A tryptophan on a surface helix, one turn from a tyrosine, marked the site studied here on an MPN domain-containing protein from Chloroflexota. The binder was a helical miniprotein of 86 residues. All structures and binding outcomes below were computational estimates, and none was measured.

Target sequence: MLKISKQVGDRLISHALEESPNECCGLLLGQAGNDYPEITEIREITNIVNSPTRYQMDPQEYVNAWQESERRSLDVIACYHSHTRGANRFSETDRRLALENGWIDFPFVLVVLHDKVNPKILAFNVDSSGKVEEITVELI

Starting binder sequence: MKEEIKKIRESLENLIKDVKEYAKEKGISFAEAFEIIFMGKKEKIKELIEKAKEKGSKSLVRLFGGLHMIAEQLKELKEEKEKEKQ

Here is the predicted structure of the unmutated complex.
């Protein structure tokens, strides 16, 4: 289970809509302790490829977000990106990169705008065997 | 233990400084320089990740993992654009 504050959930959807038809991306910060990590803050990161089918986080903004999290004693809990046309699933490319780069047991949040009237927030995890598991998202 | 984590953070800050200096010297974007420097120092990055794991710093492991993933994605994008020009 991944707990996301309602404020961050609203901002995730707004960010995805603002950047549509291009994909958006960023980082989700909060408290990793205990059994259920809780996301309380969002850091929007520029998608430097400006594409409706691909995202690429700006590396300097990524470093800046990490440095801010360290200064504020927050944990980086998850990354996110949006799908403006794609399926409600974590892509095979995303799975491969996560596995190859050792990003295991690190939540990936997906904002789906297939239906802009009914956007969805989904979350996924890649385990050590390369299996993708959907994580239950609870807006709090 | 905190001293070793501090040294790992300092190593990253030095790498970021190298990226900034390289971008300025070559007149290229931070992202282009980032890919070059981080892909050129793969073994050092792997060592830093292993040290972060040994010290139990999930935050640093996630940070380096994300940086490595960004560098690989940038390399793939560069290779795709080169193929499109052929």
């Amino acid at each position: 289970m991944l707990k996301i504050s309602k404020q961050v959930g609203d901002r995730l959807i707004s960010h995805a809509l603002e950047e549509s038809p291009n994909e958006c991306c960023g980082l989700l910060l909060g408290q990793a302790g205990n059994d259920y990590p809780e996301i309380t803050e969002i850091r929007e990161i520029t998608n430097i490829v400006n594409s409706p089918t691909r995202y690429q986080m700006d590396p300097q903004e990524y470093v800046n977000a990490w440095q801010e999290s360290e200064r504020r004693s927050l944990d980086v809990i998850a990354c996110y990106h949006s799908h403006t046309r794609g399926a409600n699933r974590f892509s095979e490319t995303d799975r491969r990169l996560a596995l190859e780069n050792g990003w295991i047991d690190f939540p990936f949040v997906l904002v789906v705008l297939h239906d802009k009237v009914n956007p969805k927030i989904l979350a996924f995890n890649v385990d050590s065997s390369g299996k993708v598991e959907e994580i239950t998202v609870e807006l709090i | 233990m905190k001293e070793e984590i501090k040294k790992i953070r300092e190593s990253l800050e030095n790498l970021i400084k190298d990226v900034k200096e390289y971008a300025k010297e070559k007149g290229i974007s931070f992202a282009e320089a980032f890919e070059i420097i981080f892909m050129g120092k793969k073994e050092k990055i792997k060592e830093l990740i292993e040290k972060a794991k040994e010290k139990g710093s999930k935050s640093l492991v996630r940070l380096f993992g994300g940086l490595h993933m960004i560098a690989e994605q940038l390399k793939e994008l560069k290779e795709e654009k080169e193929k499109e020009k052929q």

That tryptophan, Trp66, shared its target helix with Pro59, Tyr62 and Val63. The binder's first two helices touched this stretch, while its third ran across it and on to the target's Trp103, Leu97, Gln56 and Arg54. Each step altered the best design so far and was compared with it.

The first step, Leu60 to Ala in the binder's third helix, was predicted to be neutral. The leucine had only grazed the target's Trp66, and the alanine made no lasting contact, so little hydrophobic surface appeared to be at stake. The starting design was retained.

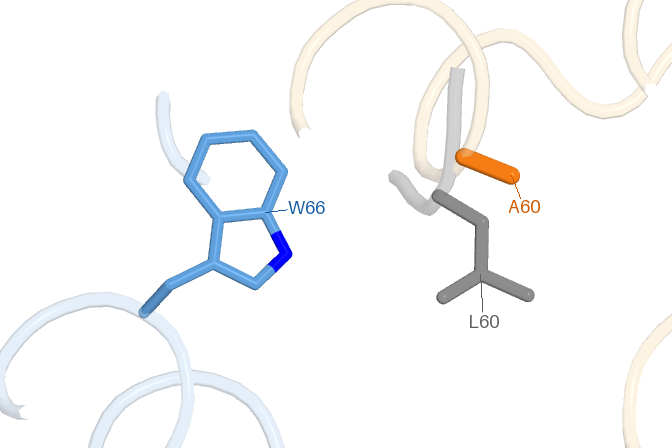
Binder Leu60 to Ala beside target Trp66, with the old side chain in gray, the new one in orange and target residues in blue. In every panel, a dashed line is a polar contact in that particular model; the text counts only contacts that most of the models share.

Glu72 to Asp, further along that helix, left the ranking about the same and was not kept. The glutamate had brushed the target's Asn101, whereas the shorter aspartate lay near the like charge of the target's Glu100. Any repulsion was apparently too mild to matter.

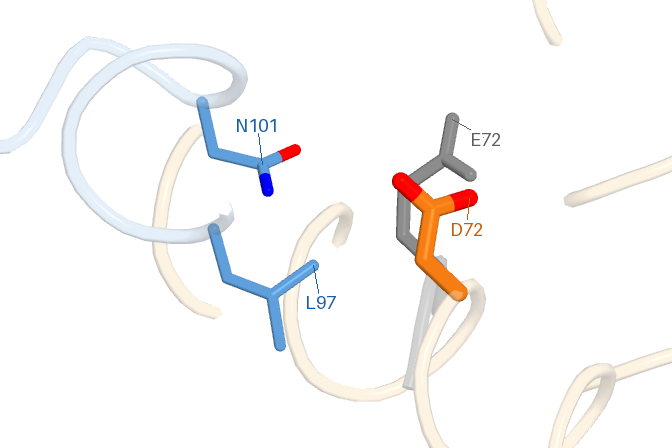
Binder Glu72 to Asp, with target Leu97 and Asn101.

Changing Glu80 to Asp, late in the third helix, was expected neither to help nor to hurt. Both acids formed a salt bridge with the target's Arg54, which suggested that this pairing tolerated a shorter side chain. Elsewhere, binder Arg9 and Glu72 gained packing on target Glu70 and Leu97, respectively, without evident benefit. Glu80 stayed.

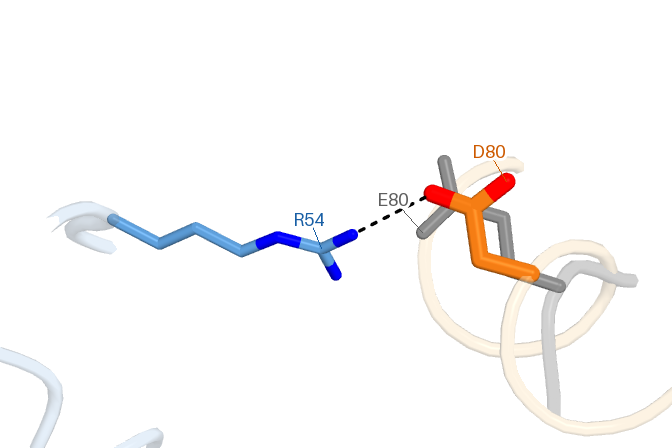
Binder Glu80 to Asp, with target Arg54.

With Arg62 to Val, in the third helix, the modelled interaction got stronger. The arginine had packed on the target's Phe106 and reached out to hydrogen-bond with the backbone of its Val76. The valine gave up that bond but packed against target Trp66, Trp103 and Phe106, and its backbone now bonded to Trp103 as well as Tyr62. Binder Lys58 also gained a hydrogen bond to the backbone of target Asp105. A compact hydrophobic side chain probably suited this aromatic cluster better than a long charged one. The replacement was carried forward.

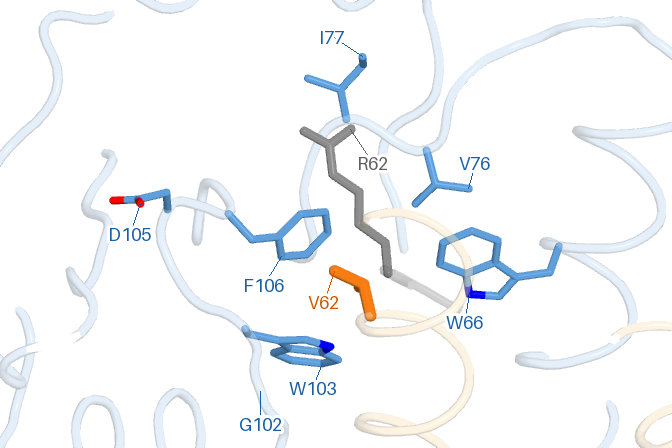
Binder Arg62 to Val, with target Trp66, Val76, Ile77, Gly102, Trp103, Asp105 and Phe106.

The next step combined Phe30 to Ile, in the second helix, with Leu63 to Val, in the third, and ranked worse. Phe30 had rested on the target's Pro59 and Gln60, but the isoleucine scarcely reached Gln60. Val63 still met the target's Trp66 yet lost the leucine's packing and backbone hydrogen bond with Tyr62, and binder Val62 slipped off Trp66. New contacts from binder Leu12, Ser59 and Leu67 did not compensate. Either smaller, beta-branched residue could have loosened the fit, and both were discarded.

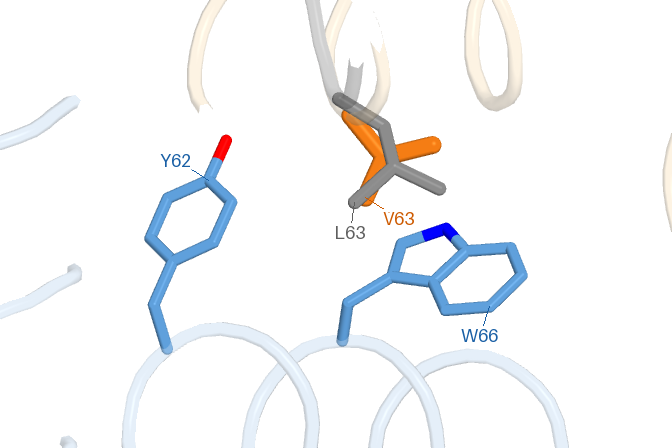
Binder Leu63 to Val, with target Tyr62 and Trp66.

Leu67 to Lys, in the third helix, was predicted to diminish binding greatly. The lysine packed on the target's Tyr62 as the leucine had, but binder Val62 and Leu63 lost their backbone hydrogen bonds to that tyrosine, and Leu63 also stopped packing on it. A charge in this hydrophobic patch probably disturbed the seating of the helix. Leu67 was retained.

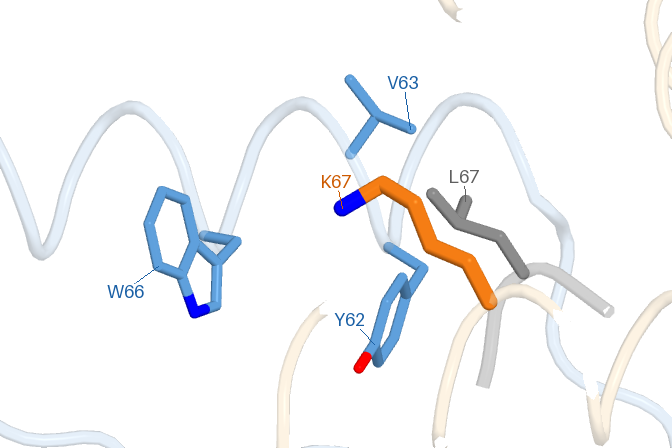
Binder Leu67 to Lys, with target Tyr62, Val63 and Trp66.

Together, Ser59 to Arg and Gln73 to Arg, both in the third helix, were predicted to be beneficial. Ser59 had only packed on the target's Trp66. Arg59 did so too, while also lying against target Glu70 and hydrogen-bonding to Ser69 and to the backbones of Trp66 and Leu74. Arg73 preserved the glutamine's packing on target Gln56, extended it to Leu97 and bonded to the backbone of Tyr55, and binder Ile70 gained contact with Gln56. Arginine's long stem and hydrogen-donating tip plausibly suited these polar borders, although the gain could not be assigned to either position alone. Both replacements entered the best design so far.

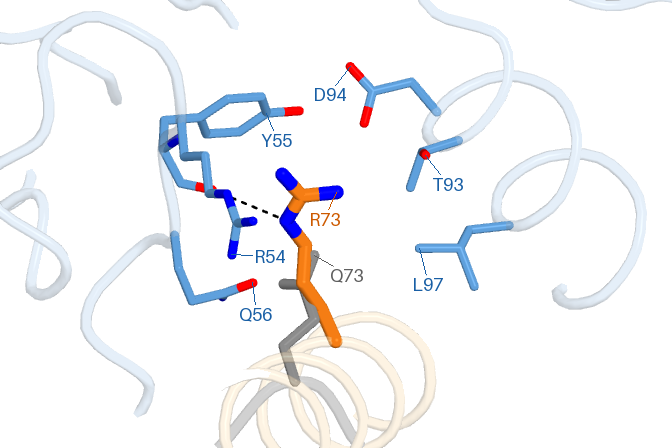
Binder Gln73 to Arg, with target Arg54, Tyr55, Gln56, Thr93, Asp94 and Leu97.

Val62 to Lys was expected to hurt. The lysine still packed on the target's Trp66, Trp103 and Phe106 and, like the original arginine, bonded to the backbone of Val76. However, the valine's backbone hydrogen bonds to target Tyr62 and Trp103 disappeared, as did the hold of binder Leu63 on Tyr62. Reaching Val76 with a long cation again seemed less valuable than a close fit among the rings, and Val62 stayed.

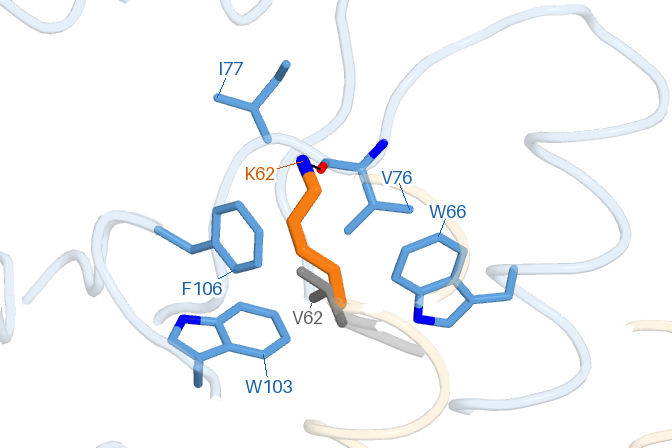
Binder Val62 to Lys, with target Trp66, Val76, Ile77, Trp103 and Phe106.

Glu13 to Asp, in the first helix, was predicted to boost binding. Neither acid made steady contact with the target. Elsewhere, binder His68 gained packing on target Asn101 and Arg73 gained a hydrogen bond to target Tyr55, while Arg59 lost its bond to target Trp66 and its packing on Glu70, and Leu63 ceased to pack on Tyr62. These mixed, distant shifts did not explain the result. Asp13 was carried forward.

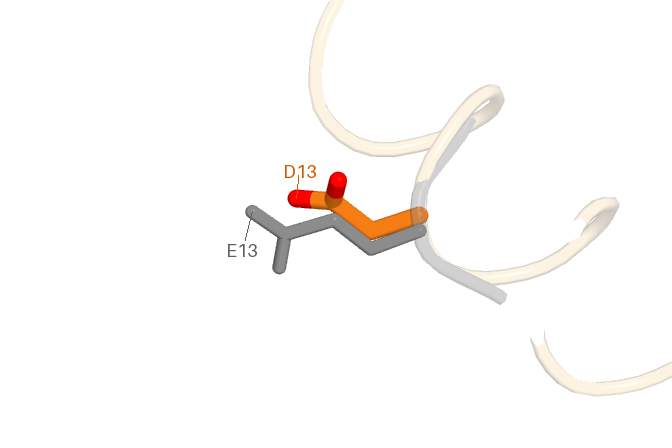
Binder Glu13 to Asp, with no target residue close enough to be drawn.

After Gly66 to Asn, in the middle of the third helix, the modelled interaction became much weaker. The glycine had lain in light contact with the target's Tyr62 and Trp103. The asparagine packed on both and hydrogen-bonded to Tyr62, but binder Val62 lost its backbone bonds to the same residues, and binder Val61 left target Gly102. The absence of a side chain had probably allowed the helix to approach the rings closely. Gly66 was kept.

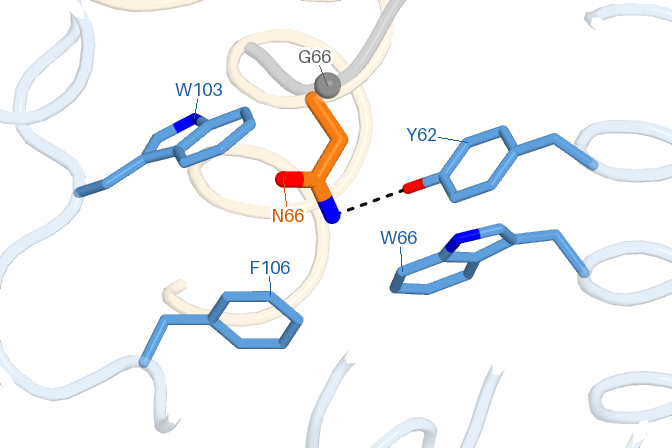
Binder Gly66 to Asn, with target Tyr62, Trp66, Trp103 and Phe106.

Arg59 to Leu ranked worse and was dropped. Leucine maintained the packing on the target's Trp66 but could not reproduce the hydrogen bonds to target Ser69 and the Leu74 backbone. Binder His68, Met69 and Arg73 also lost contacts further along the helix, although the binder's own Leu74 gained one with target Pro59. Hydrophobic contact alone seemed a poor substitute for the arginine's polar reach.

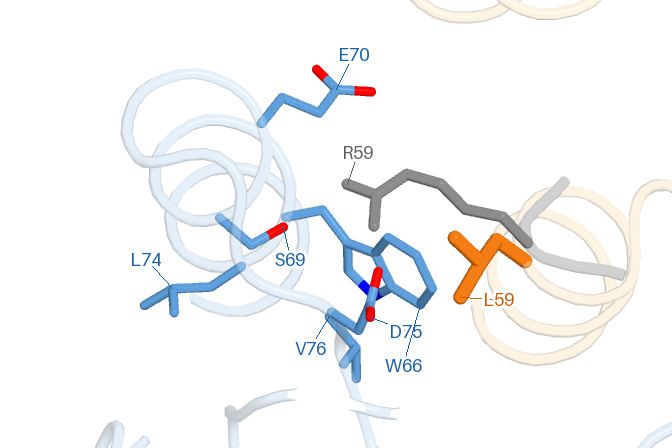
Binder Arg59 to Leu, with target Trp66, Ser69, Glu70, Leu74, Asp75 and Val76.

Glu80 to Ala made no appreciable difference to predicted binding. The salt bridge to the target's Arg54 vanished, and the alanine formed no steady contact in its place. An ion pair at the edge of an interface competes with water, which may be why this one counted for little. The replacement was not adopted.

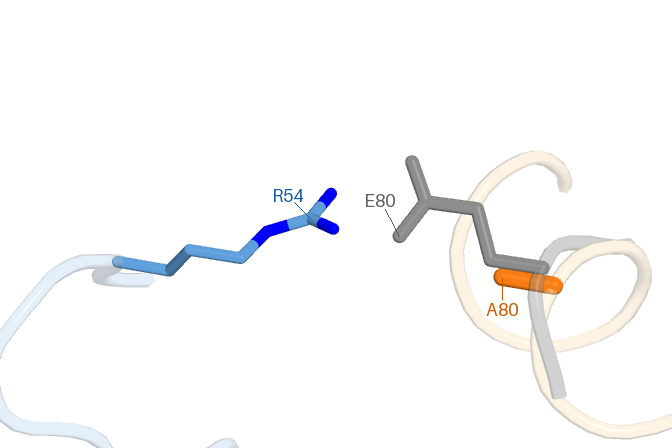
Binder Glu80 to Ala, with target Arg54.

Lys53 to Ser, in the second helix, and Glu76 to Ala, in the third, were jointly predicted to be neutral. The lysine's faint contact with target Gly102 and the glutamate's salt bridge with target Arg96 were both lost, and neither new residue engaged the target. Binder Glu72 also lost a hydrogen bond to target Asn101. These peripheral interactions appeared dispensable, and the best design so far stood.

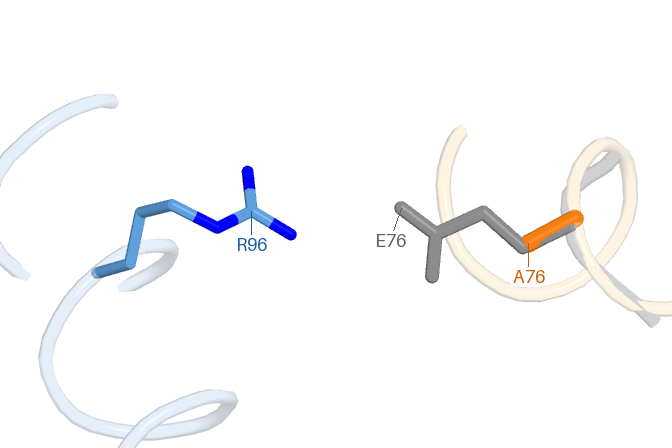
Binder Glu76 to Ala, with target Arg96.

Lys20 to Asp, in the first helix, ranked about level and was set aside. Both residues merely skimmed the target's Gln60, so the charge reversal probably occurred too far out to be felt. Binder Leu74 gained packing on target Pro59, to no clear effect.

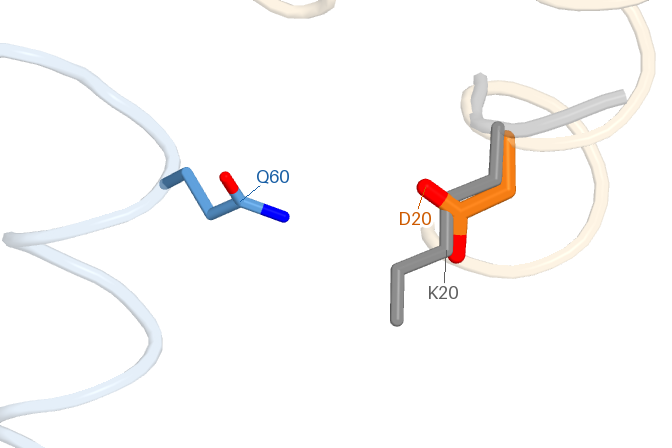
Binder Lys20 to Asp, with target Gln60.

With Ala31 to Met, in the second helix, the modelled interaction was essentially unchanged. The methionine kept the alanine's contact with target Pro59 and extended to Ile48, and binder Leu74 again met Pro59. Meanwhile, binder Met69 lost target Ala98, and Glu72 lost its bond to target Asn101 while moving away from the like charge of Glu100. There seemed to be room for a larger residue but no net reward, so Ala31 remained.

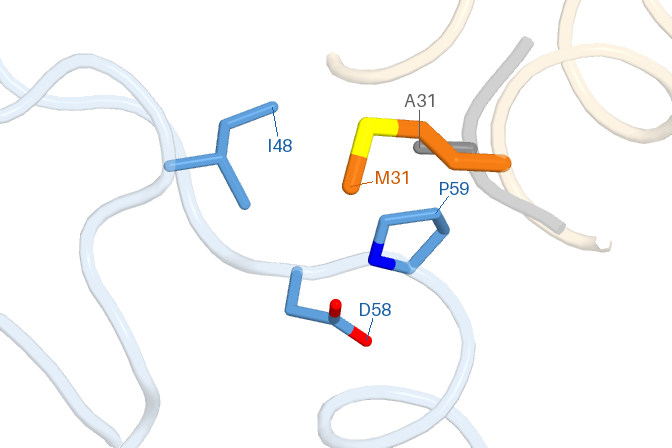
Binder Ala31 to Met, with target Ile48, Asp58 and Pro59.

Gly66 to Ile with His68 to Lys, both in the third helix, was predicted to be deleterious. Lys68 reproduced the histidine's packing and hydrogen bond with target Asn101. Ile66 pressed on target Tyr62, Trp103 and Phe106, and binder Leu63 and Leu74 gained packing, but Val62 lost its backbone bonds to Tyr62 and Trp103, and Arg59 lost its bond to the target's Leu74. The resemblance to the asparagine variant pointed to crowding at binder position 66, though a contribution from Lys68 could not be excluded. Neither replacement was kept.

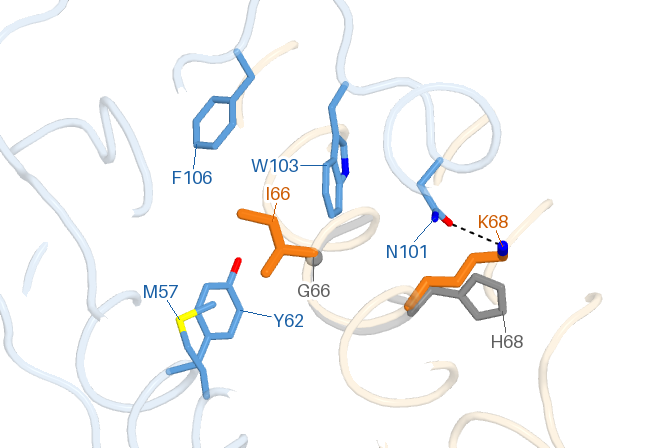
Binder Gly66 to Ile and His68 to Lys, with target Met57, Tyr62, Asn101, Trp103 and Phe106.

The best design overall carried Glu13 to Asp, Ser59 to Arg, Arg62 to Val and Gln73 to Arg. It ranked far better than the starting design, and its interface was predicted with confidence.

Final binder sequence: MKEEIKKIRESLDNLIKDVKEYAKEKGISFAEAFEIIFMGKKEKIKELIEKAKEKGSKRLVVLFGGLHMIAERLKELKEEKEKEKQ

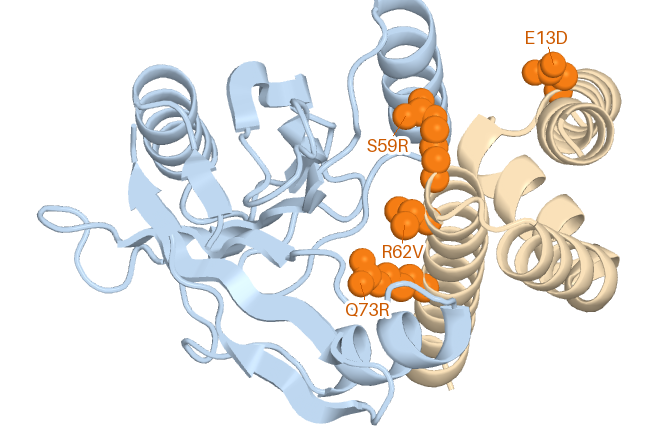
The whole final complex, with the target in pale blue, the binder in pale orange and side chains that differ from the start as orange spheres.

Overall, the predictions favored a helix seated closely against the target's Tyr62, Trp66, Trp103 and Phe106. On the binder, this meant a compact hydrophobic valine at 62, glycine at 66 and leucine at 67. Phe30 and Leu63, tested only together, were preferred to smaller branched residues, while Met69 and Ile70 added hydrophobic packing but were never varied. At the polar borders, the predictions favored the pair of arginines at binder positions 59 and 73. In the final model, the first reached target Ser69 and the Leu74 backbone, and the second bonded to Tyr55 and formed a salt bridge with Asp94. Asp13 was favored for no evident structural reason, whereas the outer salt bridges from binder Glu76 and Glu80 appeared optional. The features to avoid were a long cation at binder position 62, lysine at 67, leucine in place of Arg59 and, probably, any bulk at 66. Above all, the predictions disfavored changes that broke the hydrogen bonding between the binder's backbone and the target's Tyr62, even when they added contacts elsewhere.